The target is a VapC family toxin of a type II toxin-antitoxin system from the PVC group: MGTGVVLDTSYLITLANPARENHDIARRYWRHFMDSQTPVFLPTIVVSEFYVRQEIPPDILRCCVVLPFNWDDARKAAELGFDQLKSKTESRDALKDDVKIIAQAAVCGAGYLITDDVRTMYLSAEALRTAGKVQFAAIKLEGGFDRAAFEKGQGCFNGLLDETEAEGDV

The starting design is a 72-residue helical minibinder: MSERERRKRALLEAYLAKLEEMAASPGPFSEEDKEALRYLLRVAERLAKELGAPAEEVLRRAKEVFEEAEER

Modelled complex:
Amino acid sequence: MGTGVVLDTSYLITLANPARENHDIARRYWRHFMDSQTPVFLPTIVVSEFYVRQEIPPDILRCCVVLPFNWDDARKAAELGFDQLKSKTESRDALKDDVKIIAQAAVCGAGYLITDDVRTMYLSAEALRTAGKVQFAAIKLEGGFDRAAFEKGQGCFNGLLDETEAEGDV
Amino acid sequence: MSERERRKRALLEAYLAKLEEMAASPGPFSEEDKEALRYLLRVAERLAKELGAPAEEVLRRAKEVFEEAEER
């Protein structure tokens, strides 16, 4: 499992807007990220989608590391998008955008992708994880704050961790 | 250095830059601002520990920036 959490557009909308049904759950996850020193990644694709409606609140933005969509992301998105097009799906355009955000999460080495979009983003990311195509876990807001998703590697363990890099020395 | 180590180093530098940018504000800082500063420093500390000795100077710089900002 990697380091940090990638935010998608639906999570950011819910976090920023108190009227949203899952707002309190989104804030509960945000507090957890702050308290556990979890790096937070913000893809520029998400920025472009969010700014159609409003500016990102400064108190959120200042805690995020912005991820530009780069060459490695584009190649990964193309790889993952090919797999998604072979599965039965009706919306090619919506699937394309989700796949780009998923690709950024995979390339940056994030441990998680958090979303409030169960029907498309969550299901897509989990299908790819089940197929072994991505290593991060998706988090959905529906159903409440799931503390169990963050217990691995968070550190009440003693005698754990062989966080050895696969890169040898030599 | 490994690609994983390069990513962690880049992430550490990103968090230091965010801390420096926020600390450059004239102040005074609200408690919410100070909470954000603490988060930024704590992430930097975590990343530096994972990177080991090569990140020691970056962490020392981050702590100095944080301490100056916290006083405002």

The site combines nonpolar target side chains, notably Pro39, Phe41 and Val65, with exposed backbone and the charged Arg62. From the binder's first helix, Leu11 and Tyr15 cover the nonpolar patch, while Lys18 hydrogen-bonds to the backbone of target Leu61, Arg62 and Cys64. From its second, Tyr39 lies against target Met34, Gln37 and Cys63. All structures and binding effects described here come from computation, not experiment. Each round modifies the baseline, the best design so far, and residues belong to the binder unless assigned to the target.

In the first round, Y15L/D33V/R46K is predicted to hinder binding severely. Leu15 keeps only the contact with target Val65, Val33 cannot form aspartate's salt bridge to target Arg62, and Lys46 loses the backbone hydrogen bonds to target Ser36 and Gln37. The binder also sits differently, so these losses need not be local effects.

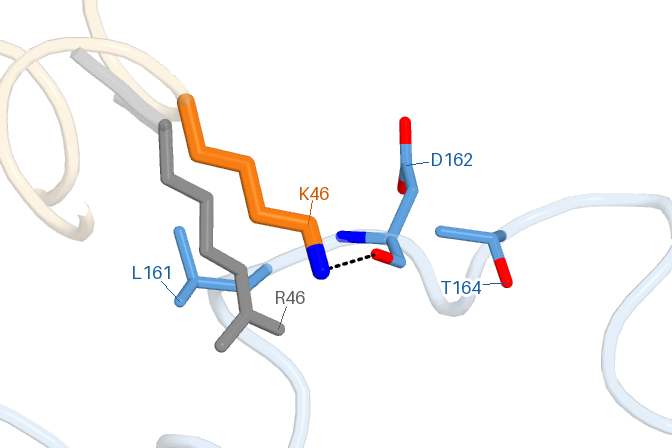
R46K near target Leu161 and Asp162, with the old binder laid onto the new pose (old side chain gray, new orange, target residues blue). Here and below, any dashes link polar atoms that lie close in one sampled model; a bond that most other predictions lack is treated as absent in the text.

The L11K/Y15W/E32L variant is expected to associate less readily than the baseline. Trp15 spreads across the nonpolar patch but loses tyrosine's hydrogen bond to target Val40. Lys11 gains backbone hydrogen bonds while leaving target Pro39 and Val65, perhaps a poor exchange for leucine's packing. Leu32 stays peripheral.

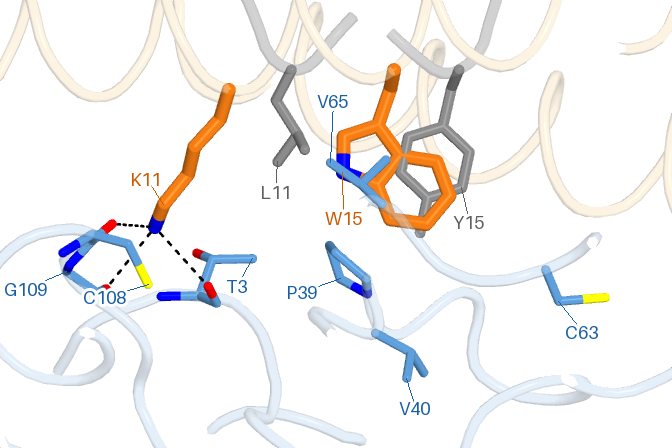
Y15W and L11K with target Thr3, Pro39, Val40 and Val65.

Introduced into the baseline, K18Y/A36F/R42Q produces a large loss in predicted binding. No reliable pose emerges, but tyrosine probably cannot reproduce lysine's several backbone hydrogen bonds, and phenylalanine may crowd target Arg62 where alanine fits.

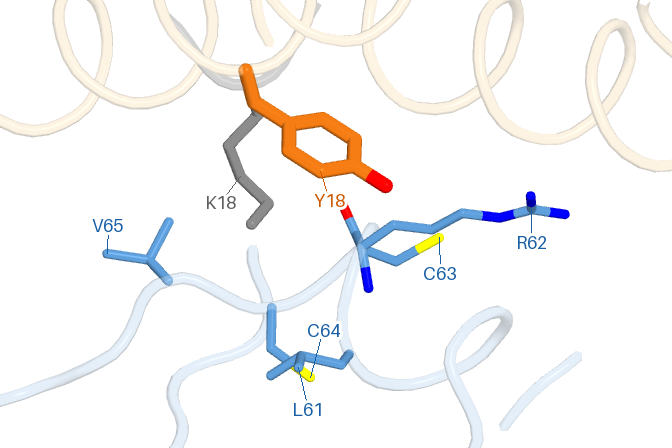
K18Y laid onto the earlier pose, beside target Leu61 through Val65.

R4T/R7D/K18Q likely disfavors complex formation, by a wide computed margin. Neutral Gln18 retains the backbone bond to target Arg62 but not those to target Leu61 and Cys64, suggesting that an ammonium group suits this spot better. Asp7 loses arginine's bond to target Val107, and position 4 makes no steady contact either way.

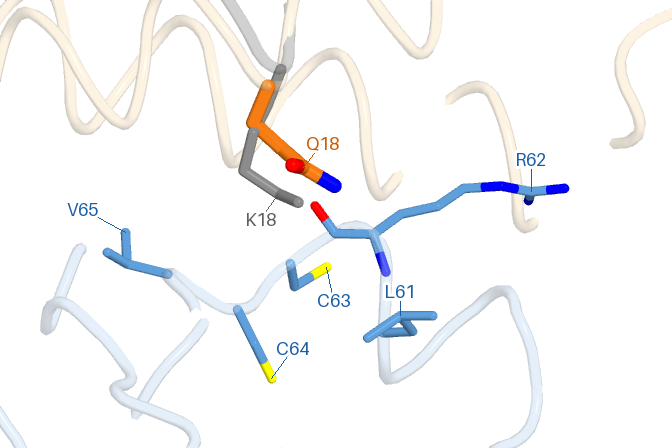
K18Q with target Leu61, Arg62 and Cys64.

For L11Y/Y15F/Y39L, the verdict on predicted binding is much worsened. Tyr11 gains backbone hydrogen bonds in a shifted pose, but Phe15 and Leu39, lacking hydroxyls, lose those to target Val40 and Thr38, respectively. The smaller Leu39 also gives up target Gln37.

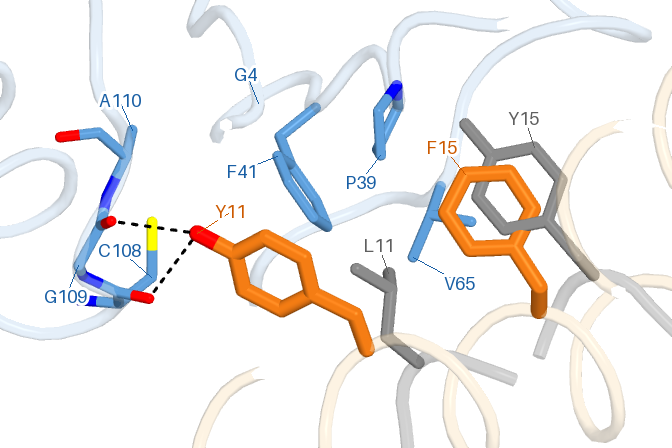
L11Y and Y15F with target Pro39, Phe41, Val65 and Cys108.

Should the binder carry A36E/Y39L/R42V, its affinity is expected to fall steeply. The variant cannot be placed with confidence. It lacks the Tyr39 hydroxyl, shortens a side chain that rested on target Gln37, and replaces the compact Ala36 with a larger, charged residue.

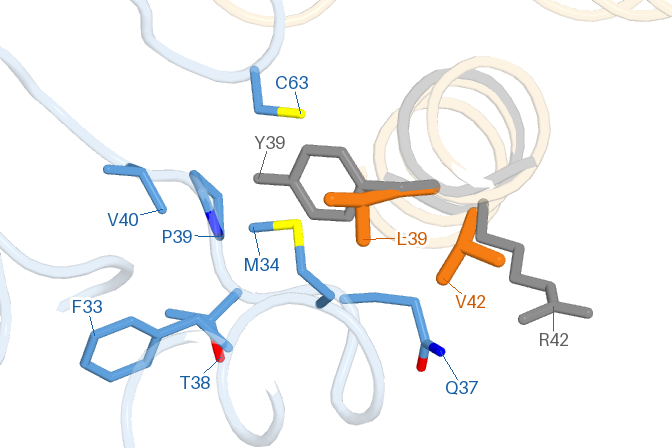
Y39L and R42V laid onto the earlier pose, near target Met34, Gln37 and Thr38.

For this binder, M22V/D33I/R46K is predicted to help binding, and all three substitutions enter the baseline. Val22 keeps methionine's contact with target Arg62, and Ile33 replaces the salt bridge with packing, plausibly against the arginine's aliphatic stem. Lys46 keeps the bond to target Ser36 but not Gln37, and Glu32 now meets target Asp59. Similar changes at 33 and 46 accompanied the first round's loss, so context appears to matter.

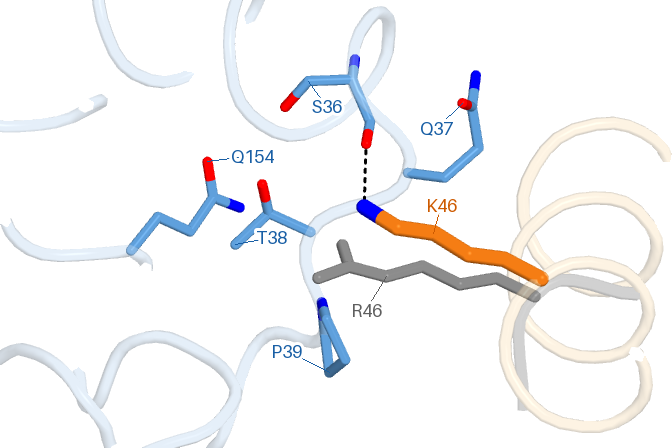
R46K with target Ser36, Gln37 and Thr38.

With R4T/K18Q/Y39K, the modelled binder associates far less readily than this new baseline. Its pose is unresolved. Arg4 only grazed the target, so removal of the backbone-binding Lys18 and Tyr39 is the likelier cause.

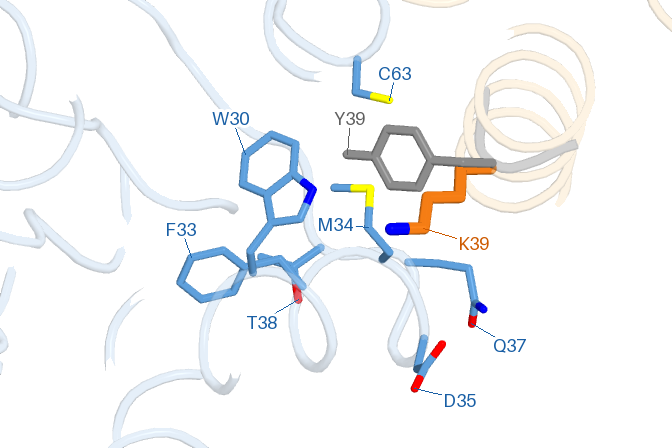
Y39K laid onto the earlier pose, near target Met34, Thr38 and Cys63.

Placed in the baseline, Y15F/K18M/Y39E produces a large computed loss in binding and leaves no dependable pose. Each substitution removes a group that donated hydrogen bonds to the target backbone, which may explain the result.

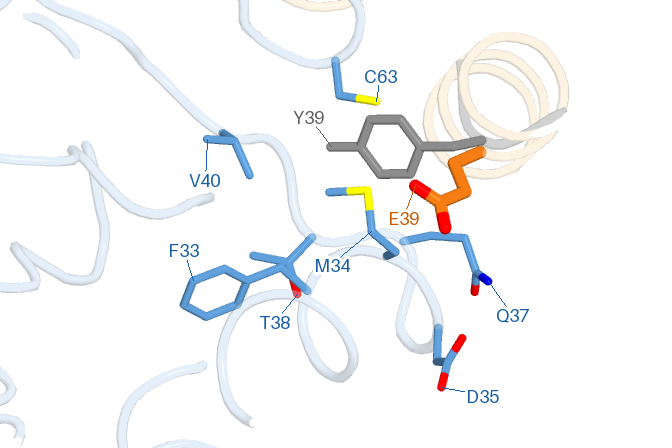
Y39E laid onto the earlier pose, near target Met34, Gln37 and Cys63.

L11S/Y15E/V43Y is predicted to disfavor complex formation strongly. The geometry is uncertain, but a small polar serine and a charged glutamate would be poor covers for target Pro39, Phe41 and Val65. Any effect of the bulkier Tyr43 cannot be separated.

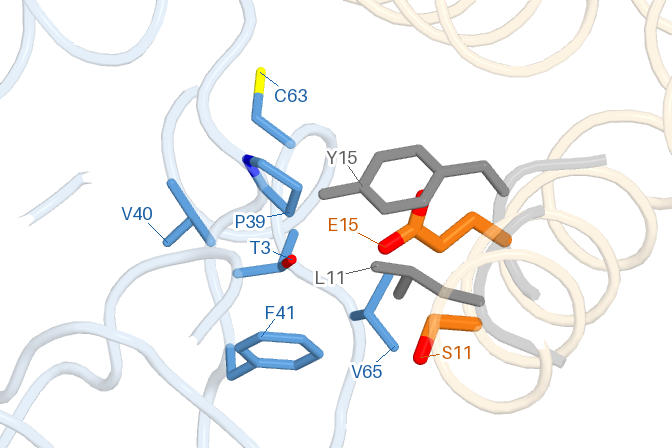
Y15E and L11S laid onto the earlier pose, near target Pro39, Phe41 and Val65.

The verdict on K18G/E32S/A36Y is sharply worsened binding in the prediction, with no trustworthy placement. Glycine removes the lysine side chain entirely, and Tyr36 may be too large beside target Arg62. Any relief from removing Glu32 near the like-charged target Asp59 appears insufficient.

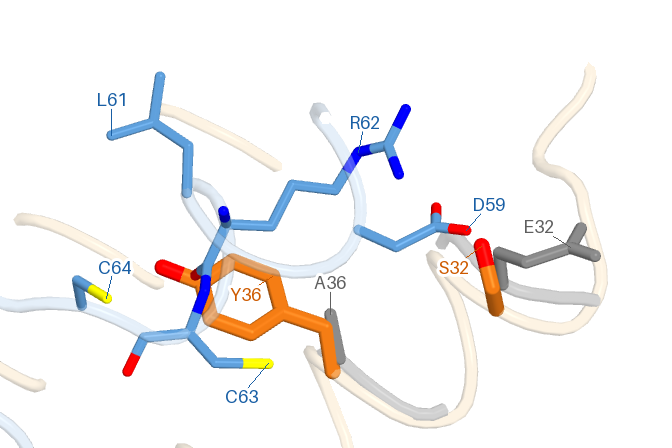
A36Y and E32S laid onto the earlier pose, near target Asp59 and Arg62.

If the binder carries K18Y/E32R/Y39R, its predicted affinity drops greatly. Arg32 could in principle pair with target Asp59, but no settled pose supports this, and both Lys18 and Tyr39 are again missing.

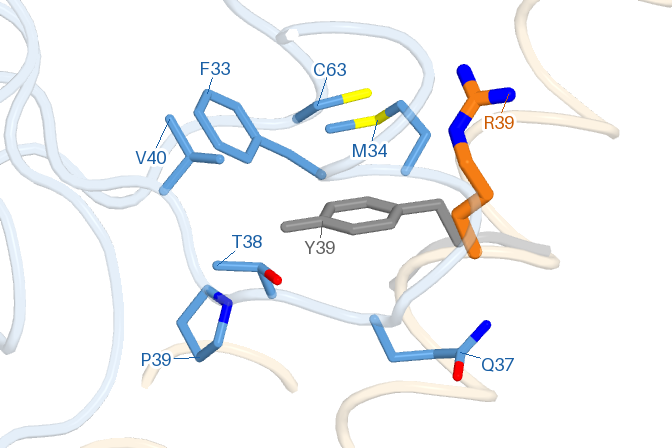
Y39R laid onto the earlier pose, near target Met34, Thr38 and Cys63.

V22F/I33D/K46R is computed to hinder binding. The two reversions restore the salt bridge to target Arg62 and the bond to target Gln37, while Phe22 still touches that arginine. However, Lys18 loses its bond to target Leu61, and Glu32 leaves target Asp59. Recovering polar contacts may not repay disturbance nearby.

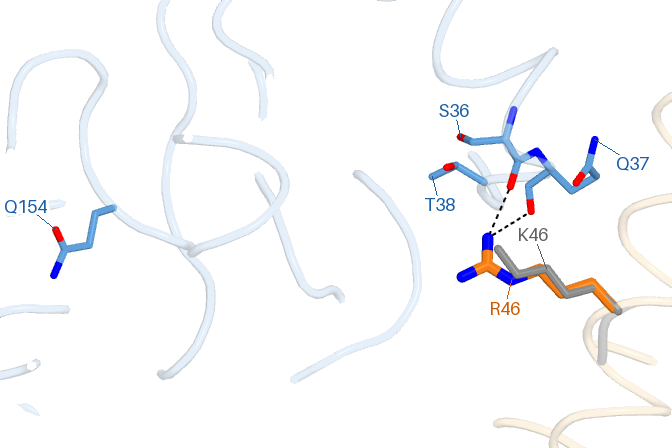
K46R with target Ser36, Gln37 and Thr38.

The R7I/Y15N/L40M variant is expected to associate much less readily than the baseline. Ile7 remains marginal and Met40 gains contact with target Cys63, but Asn15 loses target Pro39 and Val40, keeping only Val65. A short polar amide probably suits this nonpolar surface poorly.

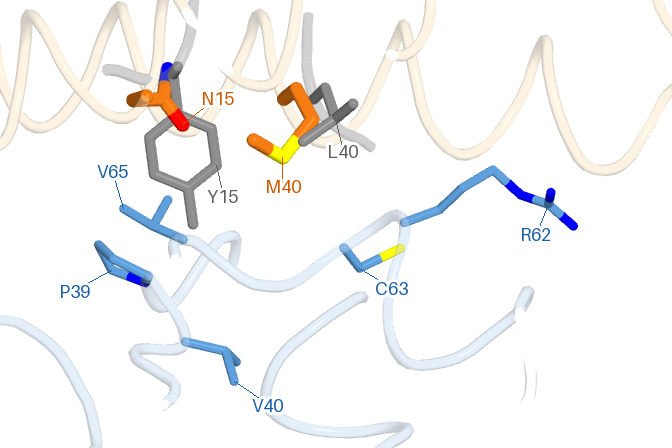
Y15N and L40M with target Pro39, Val40, Cys63 and Val65.

Introducing L11R/Y39R/R42M produces a large loss in modelled binding. No pose is well supported, but charged arginines replace the leucine on target Pro39 and Phe41 and the ring on target Met34 and Cys63, where burying charge would be costly.

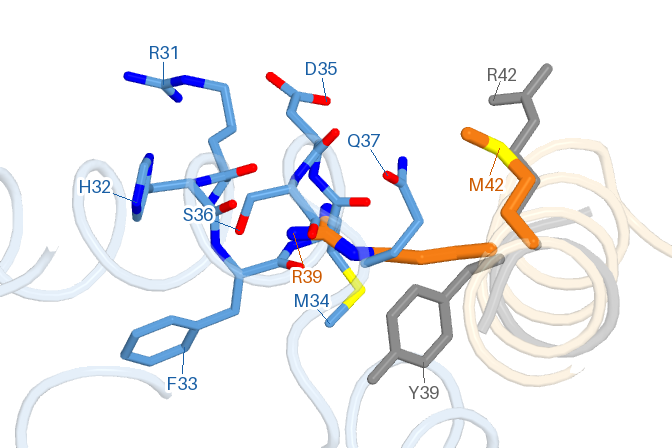
Y39R and R42M laid onto the earlier pose, near target Met34, Ser36 and Gln37.

K18F/V22E/L40V likely disfavors complex formation, and the predicted penalty is large. Without a credible pose the cause is uncertain, although phenylalanine cannot supply lysine's hydrogen bonds to target Leu61 and Cys64. A potential charge partner for target Arg62 at position 22 does not rescue the variant.

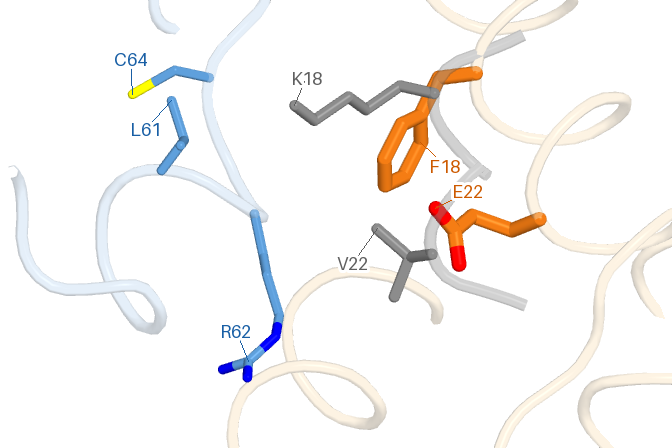
K18F and V22E laid onto the earlier pose, near target Leu61, Arg62 and Cys64.

For R4G/R7Y/I33R, the computed verdict is worsened binding. Tyr7 gains packing and a backbone hydrogen bond at target Cys108, but Arg33 puts positive charge beside target Arg62, where isoleucine was neutral. Repulsion is a plausible cause, and Gly4 may also loosen the first helix.

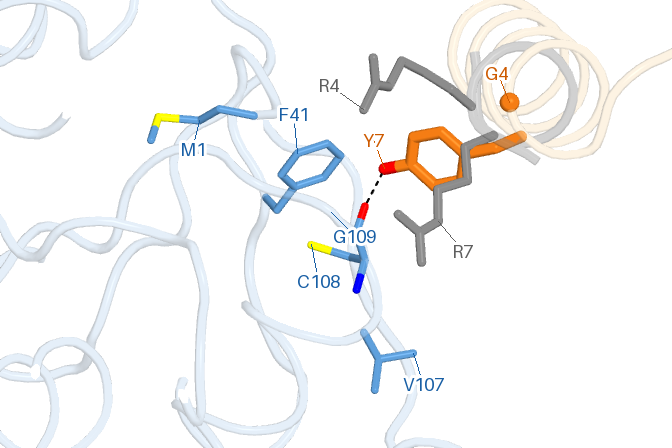
R7Y and R4G with target Met1, Val107 and Cys108.

Should the binder carry Y15L/S25E/E71K, its affinity is predicted to rise, and these substitutions are kept. In the binder's loop, where serine made no steady contact, Glu25 forms a salt bridge with target Arg62. Leu15 retains target Val65 while giving up Pro39 and Val40, Arg7 regains its bond to target Val107, and Lys71 lies off the interface. The new bridge is an attractive explanation, though no variant isolates it.

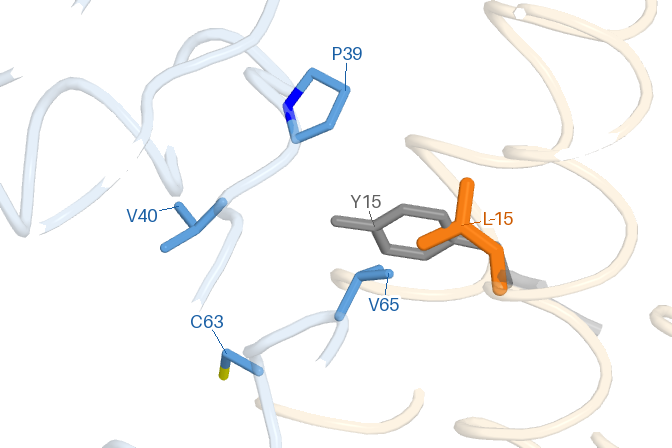
Y15L with target Pro39, Val40, Cys63 and Val65.

The best design combines M22V/D33I/R46K with Y15L/S25E/E71K and is predicted to bind far better than the start: MSERERRKRALLEALLAKLEEVAAEPGPFSEEIKEALRYLLRVAEKLAKELGAPAEEVLRRAKEVFEEAEKR

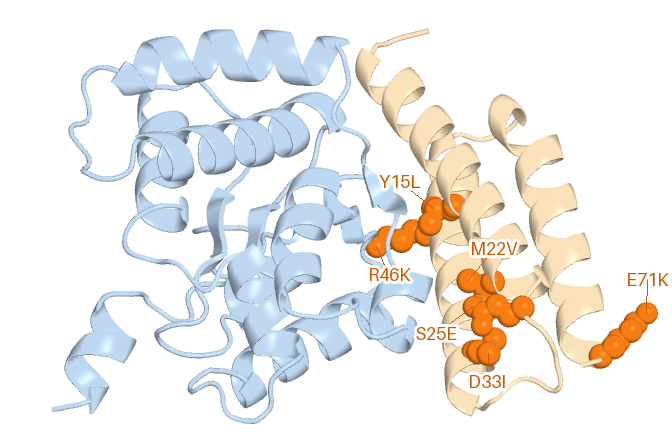
The final complex, with the target pale blue, the binder pale orange and side chains that differ from the start as orange spheres.

The predictions favor a binder that satisfies the target's exposed backbone, with Lys18 bonding to target Leu61 and Cys64, and Tyr39 bonding to target Thr38 while resting on Met34 and Cys63. Every variant replacing either fares far worse, though always alongside other substitutions. Arg7 and Lys46 add backbone bonds at the edges. Over the nonpolar patch, the favored designs keep Leu11 and a hydrophobic residue at 15, where the tyrosine hydroxyl can be dispensable. Around target Arg62, they place aliphatic Val22 and Ile33, a small Ala36 and an acidic partner at 25. The predictions argue against charged or small polar residues at 11 and 15, bulk at 36, positive charge at 33, and replacing Lys18 or Tyr39.